# Interface swaps in a nanobody designed against a STAS/SEC14 domain-containing protein

The starting design was a 113-residue nanobody (VHH) modelled against a largely helical site on a STAS/SEC14 domain-containing protein from Hymenobacteraceae. All structures and binding outcomes were computed, and none was measured.

Target sequence: MIHTRTEYAITGYDELLQGVFLRFLRKGTSEEFREANQRLLQTMREYSTQRVNLDVLHLGLVSPEDQRWMANLIIPRLAELAPNNYLYIAVVVPESTFTRLAMKSIEDMSNGKGICDYCQFPNLVEAKQWLFLQPSGVLVK

Starting binder sequence: DVQLVESGGGLVQPGGSLRLSCAASESIASIEFMAWYRQGPGEQRELVAVIDSKGIADYADSVKGRFTISRDNAKNMVYLLMSNLRPEDTAVYYCNRVFHSPWGQGTQVTVSS

Folding the sequences together gives this model.
């Protein structure tokens, strides 16, 4: 597993999953949220894959502006960098209904663009099981 | 999209109660989230309460313990029971599925002595 860790988030490439991941470690600011997602883009530039795992168990509130930013800028940019320009995004969500609603908003805006399948899961095991069923687009040597 | 119509607003005294209703144009049983938002004078629209398809609810801190969201899938209705109302609860209240879905007209709640 190759990753960058800050006190706010871990971003990296999971070699077993053949996917990129972003895991939030605590609540933070919009600036921290955006910086973490920029690192996810950089990871995708280095390790192009169709599989994305987002762990938002500890993320907290996401503003409507950041929800739109994710759906209209970040996810499309990730898709441009991915094999076949298509992503499979598995999101591990908390019991918090506010957070799950925010992720649903991003999902609805993103799935309508024809560039990804964005799905929510209650735990990492189910999220990874779903991702393993999807193409990674990674060329095996 | 599901069409949603809000009703039940009105003028109440501080400490009073109201029940807001949200009528859906089609079945809500498979709709994962139903939410209430509000927009006060000169303010941005804010999330107040949300309930999922299993009945698990969450609330903004400003209304916790005073407001209760519920859904009646058989009647295609979502409710917001508001108790111990305060002047700062004065707003237009909106029902929606997700933030980016089209908004209805809302229902005005005014808390004034």
């Amino acid at each position: 597993m190759i990753h960058t860790r800050t006190e706010y988030a871990i971003t990296g490439y999971d070699e077993l999953l053949q996917g990129v991941f972003l895991r939030f470690l605590r609540k933070g600011t919009s600036e921290e949220f955006r910086e973490a997602n920029q690192r996810l883009l950089q990871t995708m530039r280095e390790y192009s894959t169709q599989r994305v795992n987002l762990d938002v168990l500890h993320l907290g509130l996401v503003s409507p502006e950041d929800q739109r930013w994710m759906a209209n800028l970040i996810i499309p940019r990730l898709a441009e960098l991915a094999p076949n320009n298509y992503l499979y995004i598995a999101v591990v969500v908390p019991e918090s209904t506010f957070t799950r609603l925010a992720m649903k908003s991003i999902e609805d805006m993103s799935n309508g663009k024809g560039i990804c399948d964005y799905c929510q899961f209650p735990n990492l095991v189910e999220a990874k099981q779903w991702l393993f069923l999807q193409p990674s687009g990674v060329l095996v040597k | 999209d599901v069409q949603l119509v809000e009703s039940g607003g009105g003028l109440v005294q501080p400490g009073g109660s109201l029940r807001l209703s949200c009528a859906a144009s089609e079945s809500i049983a498979s709709i994962e989230f139903m939410a209430w938002y509000r927009q006060g004078p000169g303010e941005q629209r804010e999330l107040v309460a949300v309930i999922d398809s299993k009945g698990i609810a969450d609330y903004a801190d400003s209304v916790k313990g005073r407001f209760t969201i519920s859904r009646d899938n058989a009647k295609n209705m979502v409710y917001l029971l508001m108790s111990n109302l305060r002047p700062e609860d004065t707003a237009v209240y909106y029902c929606n599925r997700v933030f980016h879905s089209p908004w209805g007209q809302g229902t005005q709640v005014t808390v004034s002595s």

Numbering runs sequentially along each chain and follows no antibody scheme. The binder's Phe33 (CDR1), Leu47 (framework) and Val50 (CDR2) gathered around target Leu101. In CDR2, Asp52 formed a salt bridge with target Arg100, while Asp58 and Ala60 lay against target Phe98. CDR3 reached the target's Pro64, Arg68, Ser105, Asp108 and Met109. Each variant was compared with the parent sequence, the best design at that point.

## Val50Ile

Binder Val50 rested against target Thr97, Phe98 and Leu101. Introducing Val50Ile sharply lowered predicted affinity, and valine was retained. The variant had no reliable placement on the target, which suggested that this hydrophobic contact left little room for an extra carbon.

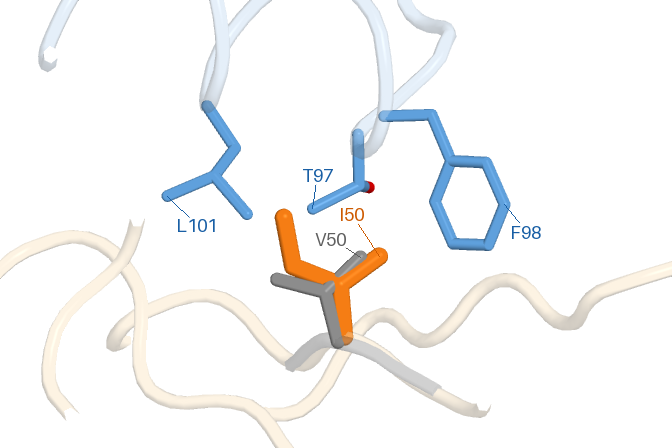
Val50Ile overlaid on the parent pose, with the old side chain gray, the new one orange and target Thr97, Phe98 and Leu101 blue. Throughout, dashed lines are the polar contacts of just the one model drawn; some don't hold up in repeat predictions, and the text doesn't count them.

## Ile56Lys/Phe99Thr/His100Phe

In CDR2, Ile56 grazed target Thr97. In CDR3, Phe99 contacted target Pro64 and Arg68, and His100 met target Ser105, Asp108 and Met109. The Ile56Lys/Phe99Thr/His100Phe variant was predicted to bind more tightly and became the parent sequence.

Lys56 formed a salt bridge with target Glu95 and hydrogen-bonded to its backbone. Thr99 touched target Pro64 and hydrogen-bonded to Ser105, while Phe100 spanned target Pro64, Gln67, Arg68, Ser105 and Met109. Binder Asp58 also gained a hydrogen bond to the backbone of target Thr97. Charge pairing and aromatic packing may both have helped, but no swap could be credited alone.

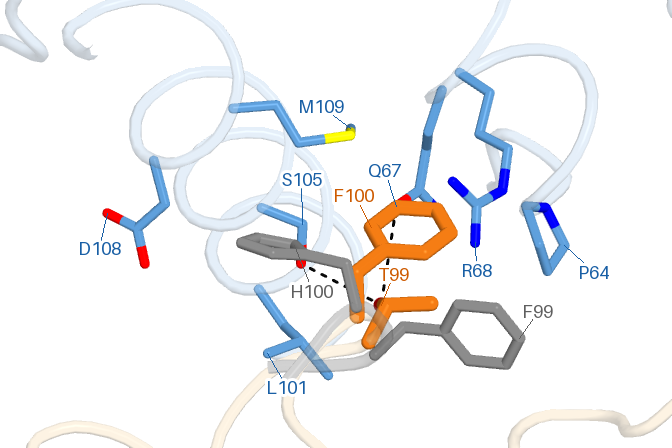
His100Phe and Phe99Thr near target Pro64, Gln67, Arg68, Ser105 and Met109.

## Asp58Gly/Tyr59Val/Val98Ile

Binder Asp58 hydrogen-bonded to target Ser96 and the backbone of Thr97 and Phe98. Neighbouring Tyr59 skimmed target Phe98, and Val98 in CDR3 contacted target Leu101. When the binder was altered by Asp58Gly/Tyr59Val/Val98Ile, its predicted grip loosened greatly, and the swaps were dropped. No dependable complex emerged. Loss of the aspartate's hydrogen bonds was one plausible cause.

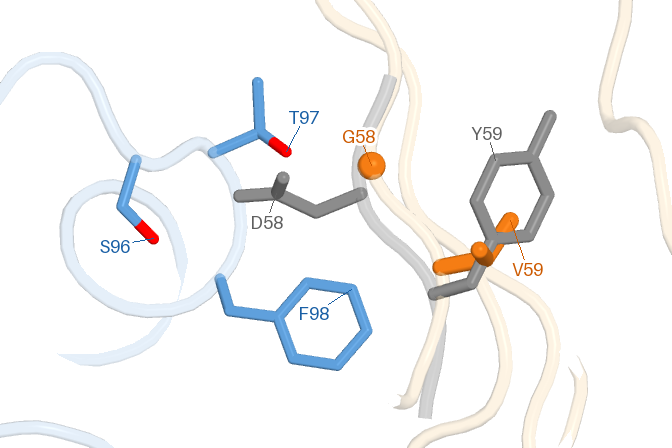
Asp58Gly and Tyr59Val beside target Ser96, Thr97 and Phe98.

## Thr99Asp

Binder Thr99 lay against target Pro64 and hydrogen-bonded to Ser105. The computed consequence of Thr99Asp was greatly weakened binding, so threonine stayed. The binding arrangement became uncertain, possibly because a carboxylate is costly to strip of water beside a nonpolar proline ring.

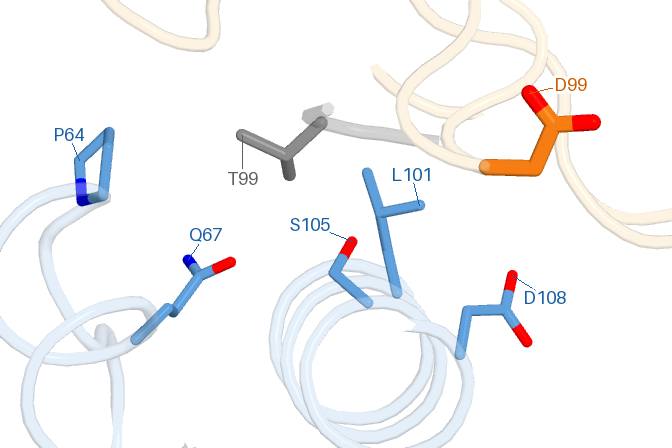
Thr99Asp overlaid on the parent pose near target Pro64, Ser105 and Asp108.

## Ala35Lys/Lys56Ile/Thr99Ile

Ala35 in CDR1 just reached target Leu101, binder Lys56 paired with target Glu95, and binder Thr99 met target Pro64 and Ser105. Ala35Lys/Lys56Ile/Thr99Ile amounted to a large loss for predicted binding and was discarded. The binder found no well-defined position. A new charge near the leucine, the removed salt bridge or the change in CDR3 could each have contributed.

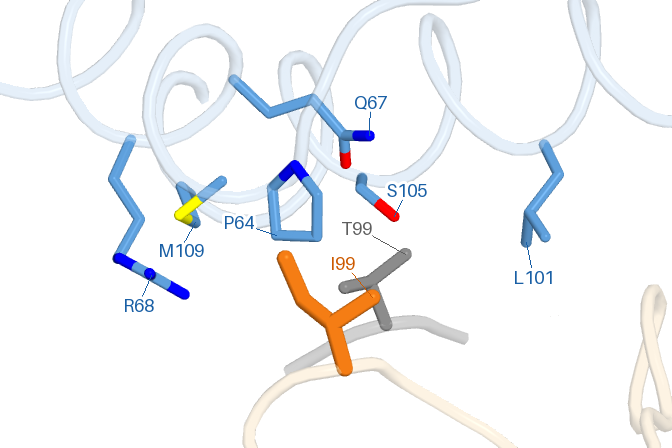
Thr99Ile among target Pro64, Gln67, Leu101 and Ser105.

## Thr99Lys

This swap put a long, positive side chain where binder Thr99 contacted target Pro64 and Ser105. Thr99Lys appeared highly detrimental to modelled binding and was not kept. Its placement was unresolved. Together with the aspartate result, this suggested that the position tolerated charge of either sign poorly.

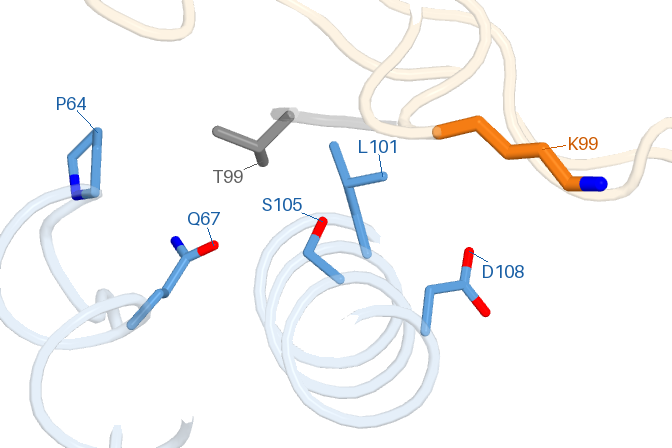
Thr99Lys superimposed on the parent pose near target Pro64, Gln67 and Ser105.

## Thr99Tyr

Binder Thr99, still touching target Pro64 and bonded to Ser105, was exchanged for an aromatic residue. Introducing Tyr99 raised predicted affinity, and the swap was carried forward. Tyrosine kept the Pro64 contact but lost the hydrogen bonds, which were evidently dispensable. Aromatic rings often stack well on proline, although the contacts alone did not explain the gain.

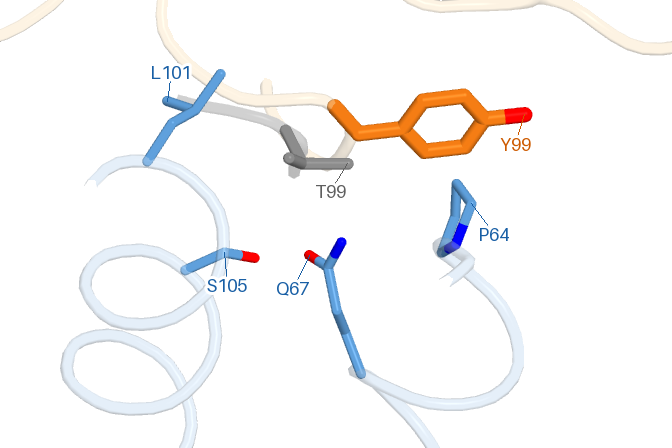
Thr99Tyr with target Pro64, Gln67, Leu101 and Ser105.

## Phe33Leu

Binder Phe33 lay across target Thr97, Arg100, Leu101 and Lys104. The Phe33Leu variant was predicted to bind far less tightly than the parent sequence and was rejected. It gave no trustworthy bound structure. Since leucine is also hydrophobic, this helical surface probably needed the breadth of the flat ring.

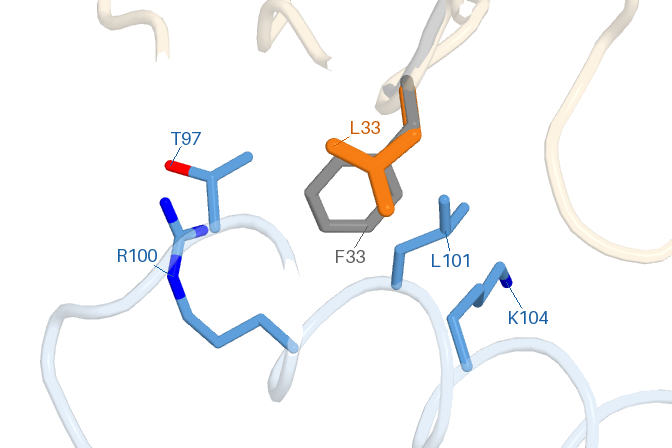
Phe33Leu overlaid on the parent pose against target Thr97, Arg100, Leu101 and Lys104.

## Glu32Tyr/Phe33His/Lys56Ser

Glu32 in CDR1 brushed target Arg100 and Lys104, adjacent Phe33 covered that same helix, and binder Lys56 paired with target Glu95. With Glu32Tyr/Phe33His/Lys56Ser, the binder's modelled grip was much looser, and the parent sequence stood. New contacts could not be assigned reliably. A more polar ring and a missing salt bridge were possible causes that this variant could not separate.

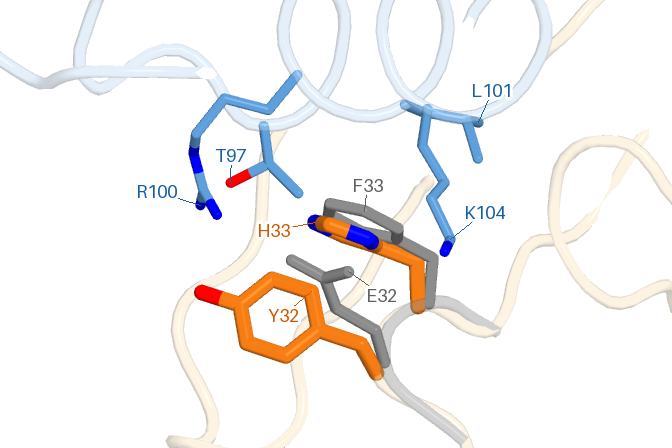
Phe33His and Glu32Tyr laid onto the parent pose beside target Thr97, Arg100, Leu101 and Lys104.

## Phe100Tyr

Binder Phe100 contacted target Pro64, Gln67, Arg68, Ser105 and Met109. The predicted consequence of Phe100Tyr was weakened binding, so phenylalanine remained. Tyrosine added a hydrogen bond to the backbone of target Pro64 but no longer rested on Ser105. Accommodating the hydroxyl may have cost more than the bond returned.

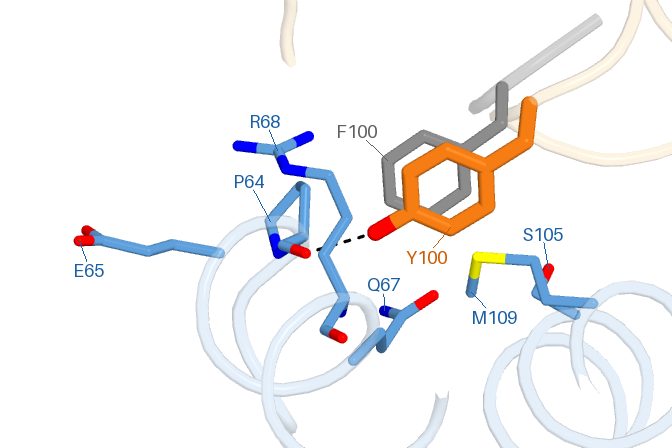
Phe100Tyr among target Pro64, Gln67, Arg68, Ser105 and Met109.

## Asp52Gln/Asp58Glu/Tyr99Gln

The binder's Asp52 paired with target Arg100, its Asp58 hydrogen-bonded to target Ser96 and Thr97, and its Tyr99 touched target Pro64. Asp52Gln/Asp58Glu/Tyr99Gln represented a large loss for computed binding and was set aside. No convincing complex formed. Neutralising one acid, lengthening another and removing a ring might each have been responsible.

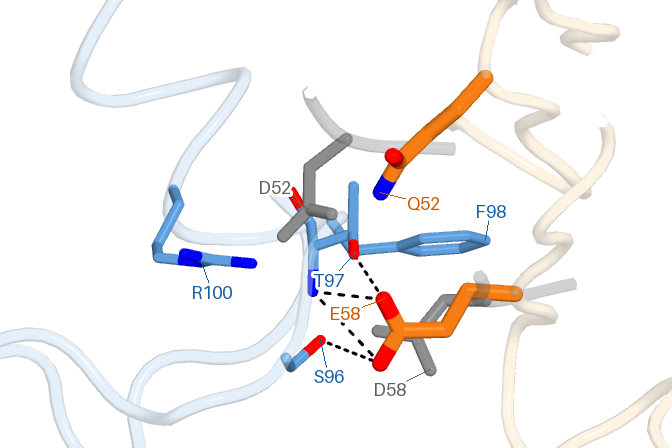
Asp58Glu and Asp52Gln near target Ser96, Thr97, Phe98 and Arg100.

## Phe33His

Here histidine alone replaced binder Phe33, which contacted target Thr97, Arg100, Leu101 and Lys104. Phe33His appeared strongly detrimental to predicted binding and was dropped. The binder's position was again uncertain. Taken with the leucine result, this implied that the site favored a ring both large and nonpolar.

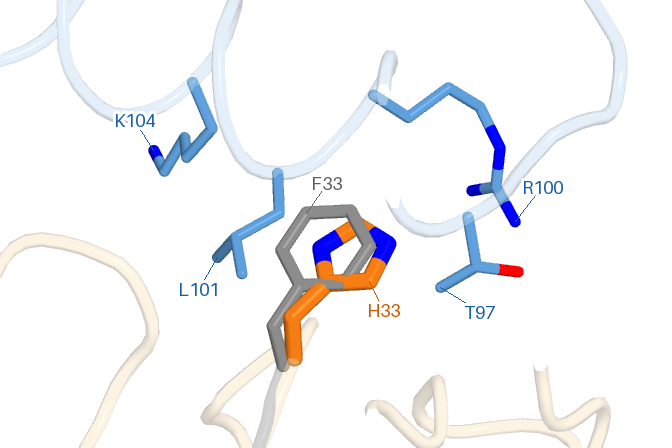
Phe33His superimposed on the parent pose against target Thr97, Arg100, Leu101 and Lys104.

## Asp58Asn

Binder Asp58 hydrogen-bonded to target Ser96 and the Thr97 backbone while resting against Phe98. Introducing Asp58Asn lowered predicted affinity steeply, and aspartate was kept. Despite its similar shape, asparagine yielded no reliable pose. The charge probably mattered, because backbone NH groups at the start of a helix, where target Thr97 sat, suit a carboxylate well.

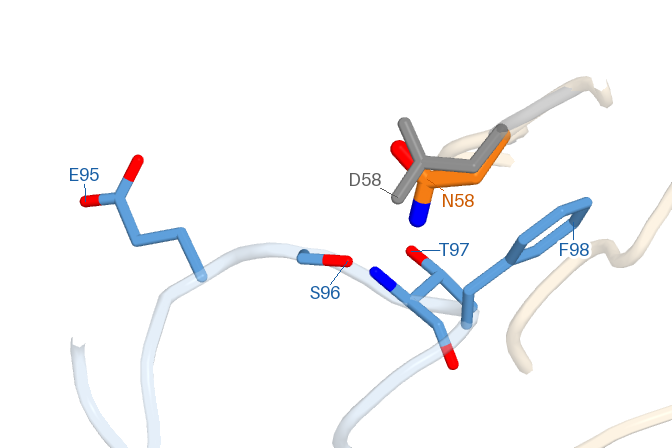
Asp58Asn overlaid on the parent pose beside target Glu95, Ser96, Thr97 and Phe98.

## Val98Gly

Binder Val98 leaned on target Leu101. When Val98Gly removed this side chain, the binder's predicted grip tightened, and the variant became the parent sequence. Glycine made only marginal contact with the leucine, so the contacts did not account for the gain. Less crowding or greater backbone freedom may have let CDR3 settle more favorably.

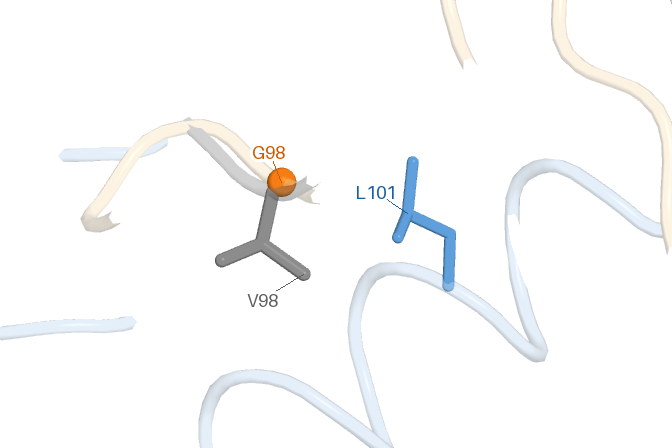
Val98Gly next to target Leu101.

## Ala57His

Ala57 in CDR2 made only glancing contact with target Thr97. The computed consequence of Ala57His was essentially preserved binding, and the swap was not adopted. Histidine likewise only grazed Thr97, consistent with a peripheral position. Elsewhere, binder Glu32 lost a salt bridge to target Arg100, binder Val50 its contact with target Leu101, and binder Asp58 its bond to the target's Thr97 backbone, without evident net cost.

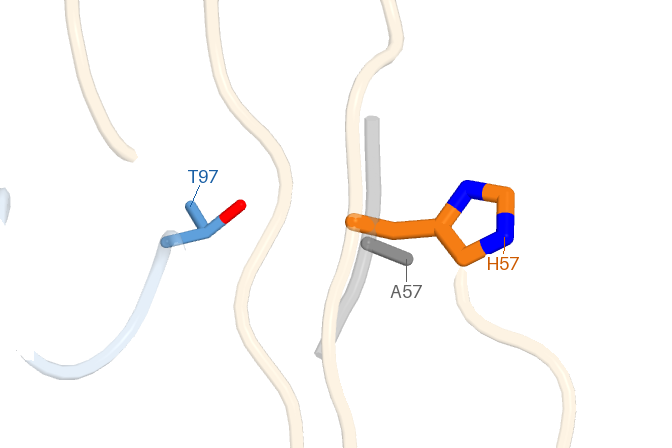
Ala57His next to target Thr97.

## Asp58His

In the parent sequence, Asp58 hydrogen-bonded to target Ser96 and the backbone of Thr97 and Phe98. Asp58His was a large loss for predicted binding and was discarded. No bound arrangement could be trusted. A bulkier, mostly neutral ring presumably could not reproduce the carboxylate's bonds, in line with the asparagine result.

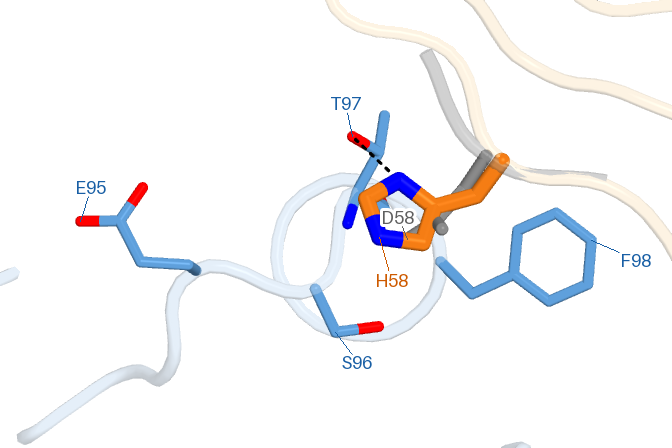
Asp58His beside target Glu95, Ser96, Thr97 and Phe98.

## Phe100Ile

Binder Phe100 reached from target Pro64, Gln67 and Arg68 across to Ser105 and Met109. Phe100Ile appeared severely detrimental to modelled binding and was rejected. Isoleucine held no consistent contact with the target, and binder Lys56 came close to the similarly charged target Arg100. The shorter, branched side chain probably could not fill the ring's space.

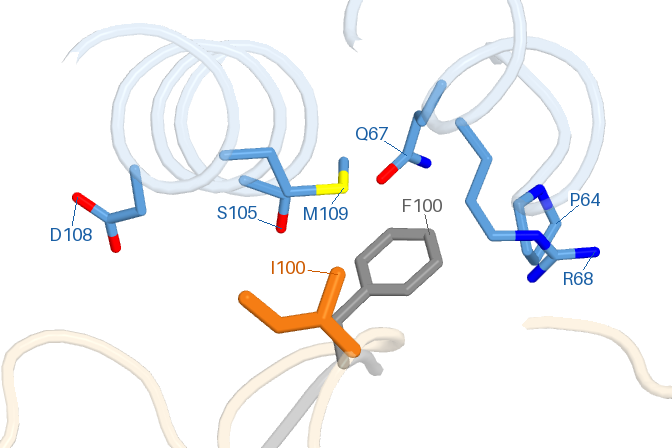
Phe100Ile with target Pro64, Gln67, Arg68, Ser105 and Met109.

## Val50Leu

Binder Val50 still sat against target Thr97, Phe98 and Leu101. The Val50Leu variant was predicted to bind far less tightly, so valine stayed. As with isoleucine, the binder could not be placed with confidence, again suggesting a space too small for a larger side chain.

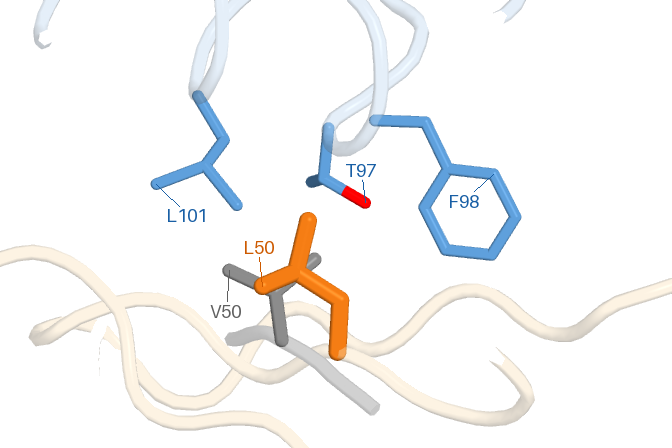
Val50Leu against target Thr97, Phe98 and Leu101.

## Ile56Lys/Val98Gly/Phe99Tyr/His100Phe

The best design carried these four swaps relative to the start. It was predicted to bind far better than the starting design, and its interface was modelled with moderate confidence.

Final binder sequence: DVQLVESGGGLVQPGGSLRLSCAASESIASIEFMAWYRQGPGEQRELVAVIDSKGKADYADSVKGRFTISRDNAKNMVYLLMSNLRPEDTAVYYCNRGYFSPWGQGTQVTVSS

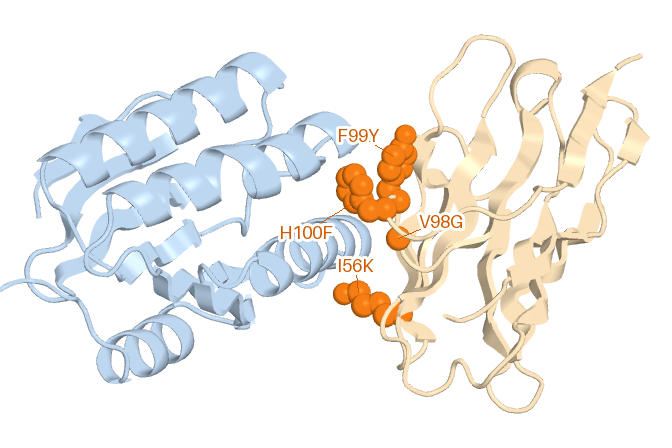
The final complex, with the target pale blue, the binder pale orange and side chains that differ from the start as orange spheres.

The predictions favored a closely fitted hydrophobic centre, with binder Phe33, Val50 and the untested Leu47 around target Leu101. Beside it, they favored aspartate at binder position 58, bonded to target Ser96 and the adjoining backbone. Complementary charges bordered this centre, with binder Lys56 facing target Glu95 and binder Glu32 and Asp52 facing target Arg100, although none was varied alone. In CDR3, the preferred residues were glycine at 98, tyrosine at 99 against target Pro64, and phenylalanine at 100 reaching from target Pro64 to Met109.

On the binder, the predictions argued against enlarging Val50, neutralising Asp58, placing a charge at 99, replacing Phe33 or Phe100 with smaller side chains, or adding a hydroxyl to Phe100.